Scientist: The target is pyrroloquinoline quinone biosynthesis protein PqqD, from Alphaproteobacteria.

Target sequence: MIGATSQPRLARGVRLQADRVRGGFNLLAPEHVLRVNASSVAILDLCDGQRSLDQIVDQLATNYAIDRDRIERDARALLDDLVARRMVEA

Starting nanobody, numbered sequentially along its chain: QLQLVESGGGLVQAGGSLRLSCTASGFPLLMGWFRQGPGKEREFVASILLVWDRTYYADSVKGRFTISRDNAKNTLYLQMNSLKSEDTAVYYCAASRFSGGKLLGDFDYWGKGTRVTVSS

Every structure and binding outcome discussed here is computed rather than measured.

The first candidate is Leu30→Tyr. The binder's leucine rests against target Phe25 and Ala38. What does tyrosine do?

Colleague: It is expected to help, and this candidate becomes the reference, the design that edits are made on and compared with. Tyr30 keeps both contacts and adds target Gly24, hydrogen-bonding to its backbone. The longer side chain probably helps by carrying a hydroxyl to a polar group that leucine cannot satisfy.

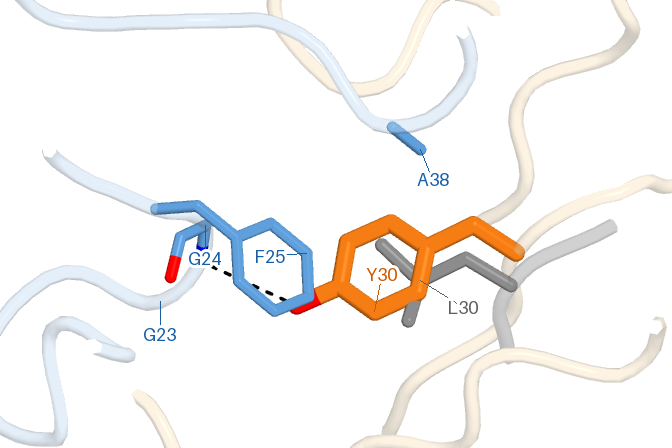
Leu30→Tyr beside target Gly24, Phe25 and Ala38, with the old side chain gray, the new one orange and target residues blue. In every panel, a dashed line is a polar contact in that particular model; some don't hold up in repeat predictions, and the text doesn't count them.

Scientist: What about Phe98→Trp? The phenylalanine sits among target Ser39, Tyr64, Ile66, Ile71 and Asp74.

Colleague: This candidate is predicted to bind much more tightly and takes over as the reference. Trp98 keeps those neighbors, reaches target Ile43 and Leu60, and hydrogen-bonds to Asp74. The indole likely suits this mixed pocket by covering more hydrophobic surface while offering its NH to the carboxylate.

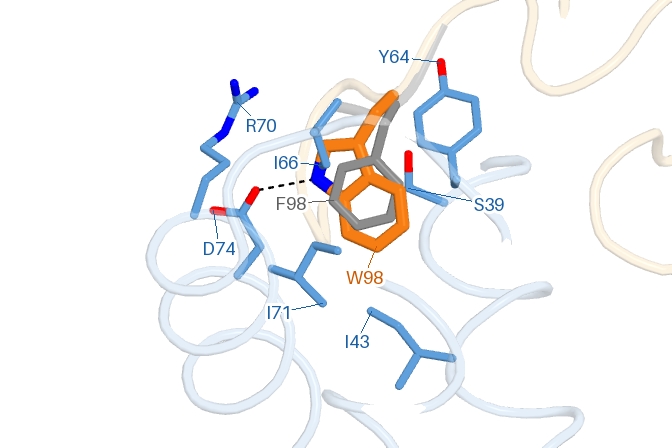
Phe98→Trp among target Ile43, Tyr64, Ile66, Ile71 and Asp74.

Scientist: Next come Arg54→Gly and Gly105→Arg together. Arg54 forms a salt bridge with target Asp45, while Gly105 only grazes target Asn37.

Colleague: The pair is expected to hurt badly, so it is dropped. The binder cannot be placed reliably, which leaves no new contacts to interpret. Losing the salt bridge or crowding the loop with arginine could each be responsible.

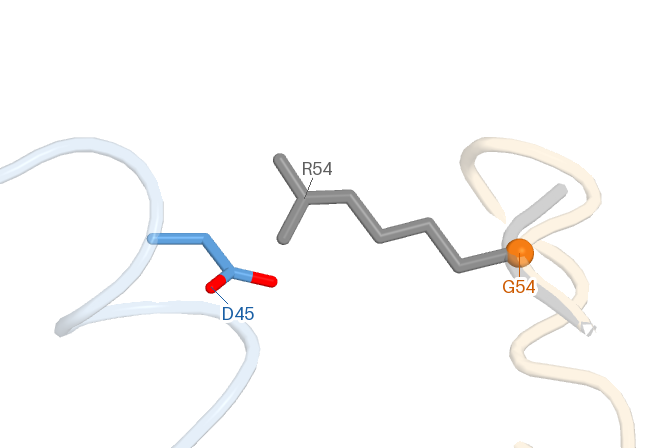
Arg54→Gly near target Asp45, with the variant laid onto the earlier design's pose.

Scientist: And Gly101→Lys? That glycine lightly brushes target Ser40, Asp74 and Leu78.

Colleague: Predicted binding is about the same, and the reference stands. Lys101 makes a backbone hydrogen bond with target Asn37, while binder Ser99 loses its bond to that residue, so the two may cancel.

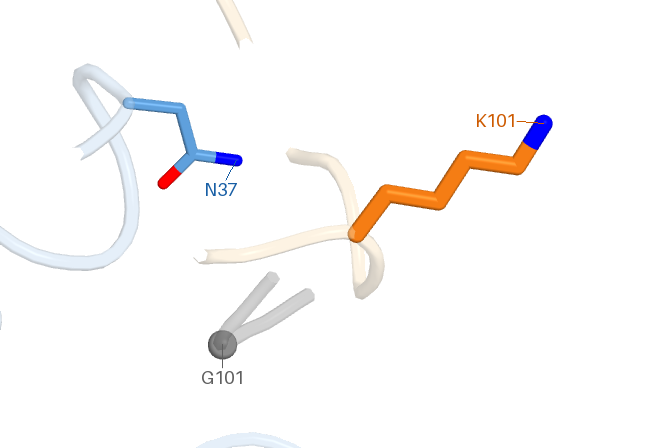
Gly101→Lys near target Asn37, with the old binder laid onto the new pose.

Scientist: How do Tyr30→Val and Tyr56→Phe fare? Tyr30 contacts target Gly24, Phe25 and Ala38, and Tyr56 lies against target Ala18 and Phe25.

Colleague: That candidate is predicted to bind far more weakly and is set aside. Phe56 keeps the same partners, but Val30 loses both the packing and the hydrogen bond to Gly24. Binder Trp52 also loses its hold on target Ala42. Shortening residue 30 looks the likelier cause, though the edits come together.

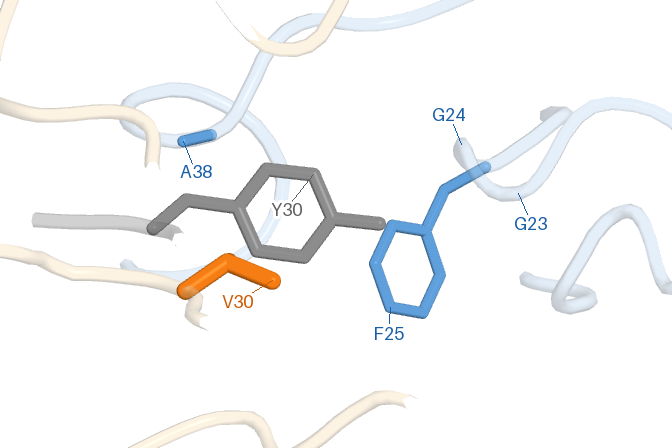
Tyr30→Val beside target Gly24, Phe25 and Ala38.

Scientist: Suppose Tyr56→Phe is paired with Asp106→Leu instead. The aspartate has a salt bridge to target Arg35.

Colleague: No real change is expected, and neither edit is kept. Phe56 again touches target Ala18 and Phe25, and Leu106 trades the salt bridge for contact with target Gly23. The hydroxyl at 56 seems dispensable, which points further toward Val30 as the earlier problem.

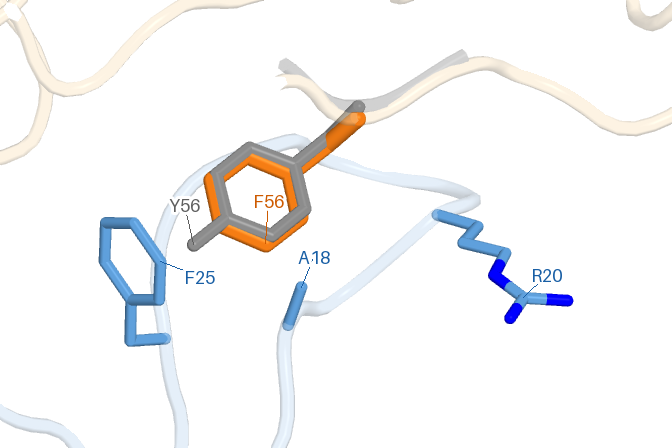
Tyr56→Phe beside target Ala18, Arg20 and Phe25.

Scientist: Then Tyr30→Asp with Asp106→Tyr? These replace the residues bonded to target Gly24 and Arg35, respectively.

Colleague: Together they are expected to hurt greatly, so the reference holds. Tyr106 spreads across target Gly24, Phe25, Asn37, Ala38 and Val41, but Asp30 scarcely reaches Ala38. A short, charged side chain probably suits this patch poorly, although Tyr106 may share the blame. New contacts alone do not guarantee a better design.

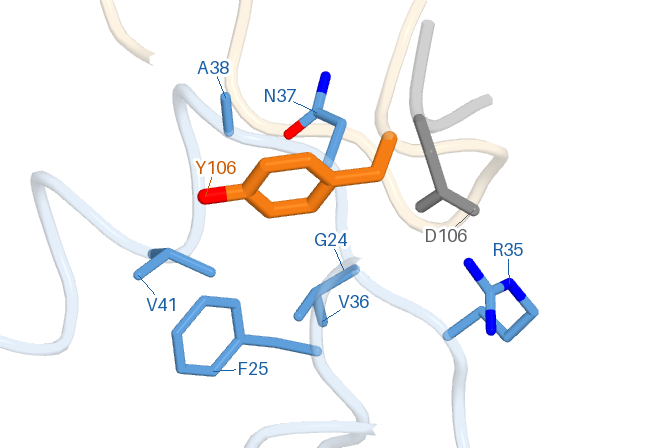
Asp106→Tyr with target Gly24, Phe25, Arg35, Asn37, Ala38 and Val41.

Scientist: Consider Trp98→Tyr and Leu104→Gln. Trp98 fills the pocket by target Ile43, Leu60 and Asp74, whereas Leu104 just skims target Asn37.

Colleague: The prediction is roughly level with the reference, which stays. Tyr98 loses several hydrophobic contacts but touches target Arg70 and still hydrogen-bonds to Asp74. Gln104 bonds to target Asn37 and the backbone of Arg35. An aromatic hydrogen-bond donor may be enough at 98, or the glutamine may offset a loss.

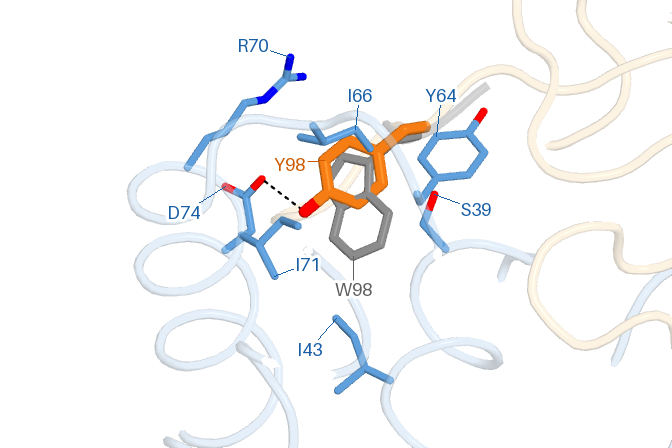
Trp98→Tyr among target Tyr64, Ile66, Arg70 and Asp74.

Scientist: What does Gly101→Val do, given the glycine's faint contact with target Ser40, Asp74 and Leu78?

Colleague: It makes little predicted difference and is not adopted. Val101 leans on target Ala77 and Leu78, while binder Lys102 loses a backbone hydrogen bond to target Ser40. The added packing may simply balance that loss.

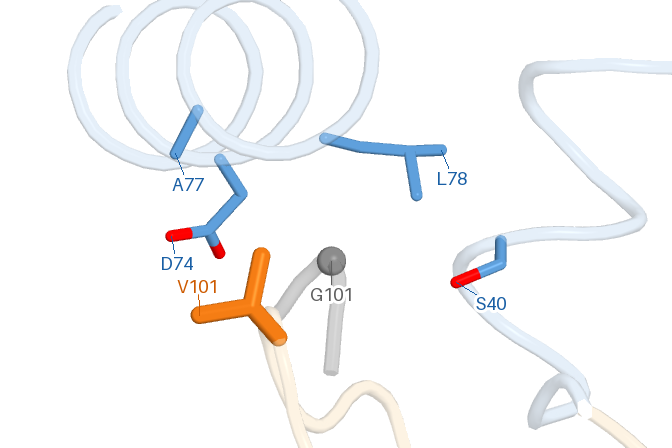
Gly101→Val near target Ser40, Asp74, Ala77 and Leu78.

Scientist: Now take Arg54→Lys with Leu103→Phe. Arg54 pairs with target Asp45, and Leu103 sits loosely near target Leu34, Arg35, Val36, Leu78, Asp81 and Arg85.

Colleague: This candidate is predicted to bind more tightly, and both edits enter the reference. Lys54 preserves the salt bridge. Phe103 settles against Leu34 and Asp81, and its backbone hydrogen-bonds to that of Val36. Binder Leu104 also gains contact with target Arg35. The ring plausibly seats this loop better, but neither edit can be credited alone.

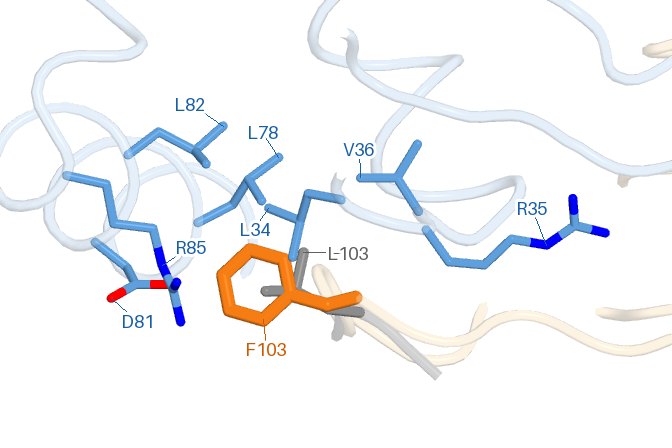
Leu103→Phe among target Leu34, Val36, Leu78 and Asp81.

Scientist: What happens with Trp52→Gly? The tryptophan touches target Ala42, Asp45, Leu46, Gln59, Leu60 and Asn63, and hydrogen-bonds to the Ala42 backbone.

Colleague: Much weaker binding is predicted, so tryptophan stays. Gly52 makes no stable contact, and binder Phe27 and Trp98 lose their backbone hydrogen bonds to target Tyr64. The large ring apparently anchors the binder on this helical surface and may steady neighboring contacts too.

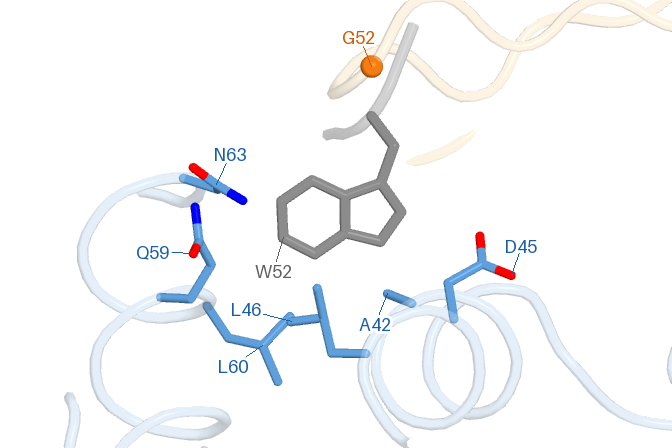
Trp52→Gly beside target Ala42, Asp45, Leu46, Leu60 and Asn63.

Scientist: And Leu104→Ile, where the leucine now rests on target Arg35?

Colleague: That is expected to be neutral, and leucine remains. Ile104 gives up Arg35 and only brushes target Asn37, suggesting that this packing contributes little.

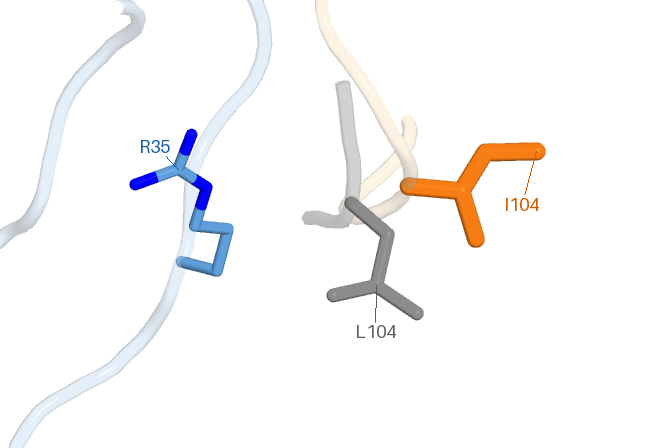
Leu104→Ile near target Arg35.

Scientist: How about Val51→Ile? The valine touches target Asn63.

Colleague: Computed binding hardly moves, leaving the reference unchanged. Ile51 keeps Asn63 and reaches target Ala42, while binder Phe27 loses contact with target Ala65. One extra carbon probably buries too little to matter.

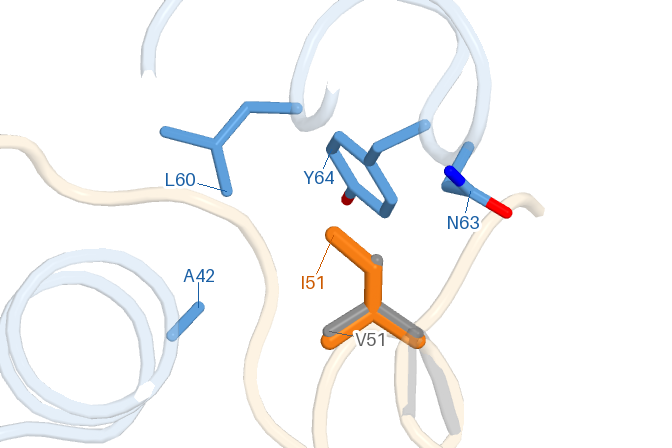
Val51→Ile near target Ala42, Leu60, Asn63 and Tyr64.

Scientist: Lys102→Asp reverses a charge. The lysine makes backbone hydrogen bonds with target Asn37 and Ser40. What follows?

Colleague: Binding is predicted to stay much the same, and the edit is not taken up. Asp102 keeps only a glancing contact with Asn37, and binder Ser99 and Leu104 also lose contacts. The contacts do not explain why these losses cost so little.

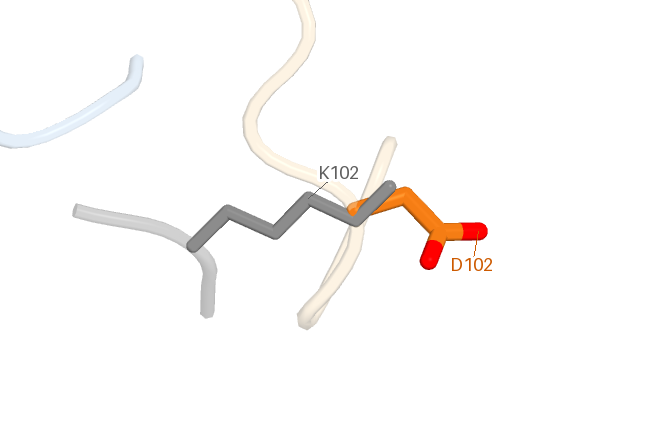
Lys102→Asp, with the old binder laid onto the new pose and no target residue close enough to draw.

Scientist: What of Trp98→Leu plus Lys102→Arg? Trp98 occupies its pocket and bonds to target Asp74, and Lys102 has those bonds to target Asn37 and Ser40.

Colleague: The combination is expected to hurt severely and is discarded. Leu98 gains a backbone hydrogen bond with target Arg70 but loses Ile43, Leu60, Tyr64 and the bond to Asp74. Arg102 retains a backbone bond with Asn37. Leucine is the likelier culprit, having neither a ring nor a side-chain donor, but this pair alone cannot settle it.

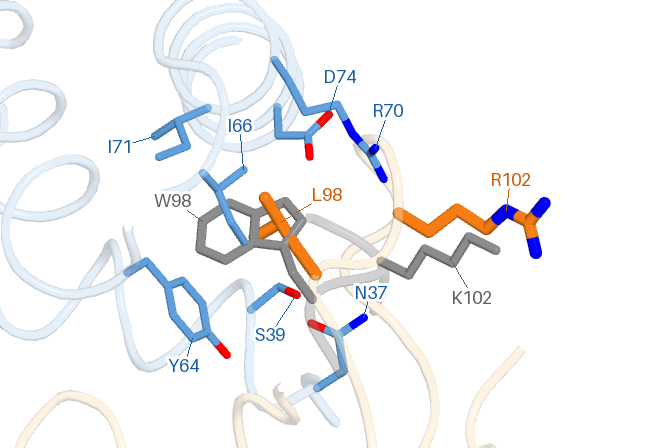
Trp98→Leu and Lys102→Arg with target Asn37, Tyr64, Arg70 and Asp74.

Scientist: And Lys102→Arg by itself, starting from the same bonds to target Asn37 and Ser40?

Colleague: It has no appreciable predicted effect, so lysine stays. Arg102 again keeps a backbone bond with Asn37 and loses Ser40. Since that is tolerated, the previous candidate's large drop most likely comes from Trp98→Leu.

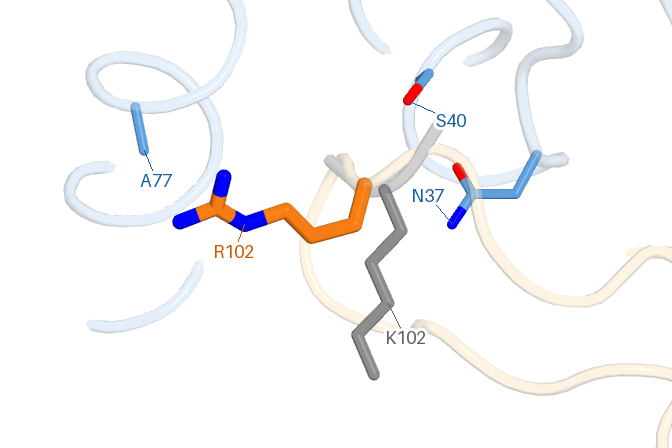
Lys102→Arg near target Asn37, Ser40 and Ala77.

Scientist: What about Ser99→Arg? The serine hydrogen-bonds to target Asn37 and has a backbone bond with target Ser39.

Colleague: It is expected neither to help nor to hurt, and is left out. Arg99 keeps the Ser39 bond and loses the one to Asn37. Binder Asp106 picks up contacts with target Asn37 and Ala38, which may compensate.

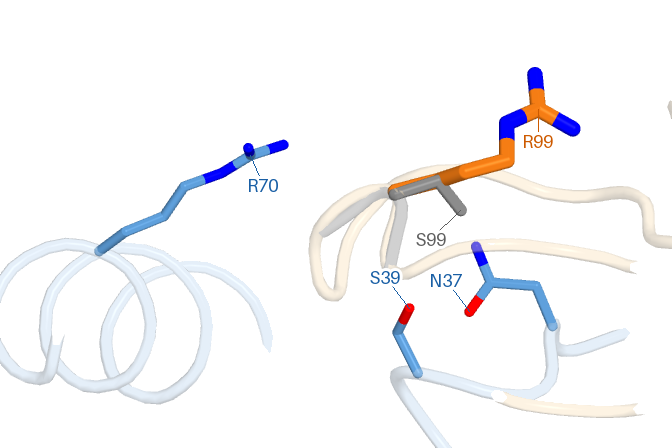
Ser99→Arg near target Asn37, Ser39 and Arg70.

Scientist: Which candidate ranks highest overall?

Colleague: The one carrying Leu30→Tyr, Arg54→Lys, Phe98→Trp and Leu103→Phe. It is predicted to bind much more tightly than the starting nanobody, and its interface is modelled with confidence.

Its sequence: QLQLVESGGGLVQAGGSLRLSCTASGFPLYMGWFRQGPGKEREFVASILLVWDKTYYADSVKGRFTISRDNAKNTLYLQMNSLKSEDTAVYYCAASRWSGGKFLGDFDYWGKGTRVTVSS

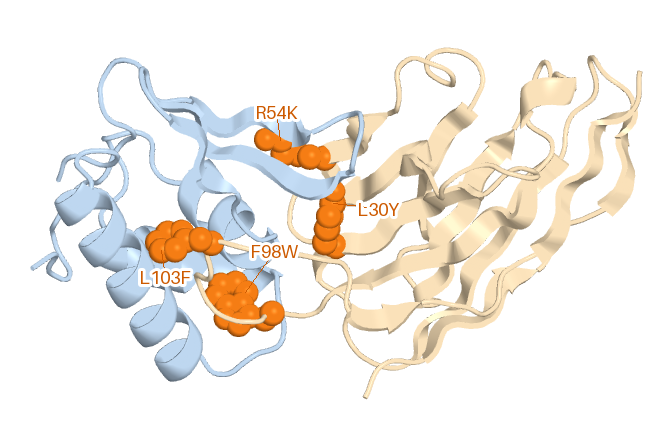
The whole final complex, with the target pale blue, the binder pale orange and side chains that differ from the start as orange spheres.

Scientist: So what does this target want from a binder?

Colleague: The predictions favor large aromatic side chains that both pack and hydrogen-bond at binder positions 30, 52 and 98. Tyr30 lies on target Phe25 and bonds to the Gly24 backbone. Trp52 covers the helical surface around target Leu46 and Leu60 and bonds to the Ala42 backbone. Trp98 fills the pocket by target Ile43 and Ile71 and bonds to Asp74, with tyrosine a possible substitute, at least alongside binder Gln104.

They also favor keeping a positive charge at binder position 54, opposite target Asp45, and placing phenylalanine at 103, against target Leu34, though both preferences rest on paired edits. Binder positions 51, 99, 101, 102 and 104 accept the single edits tried without clear gain, as do Phe56 and Leu106 together.

The predictions argue against glycine at 52 and leucine at 98. With less certainty, they also disfavor short side chains at 30, and they disfavor combining glycine at 54 with arginine at 105.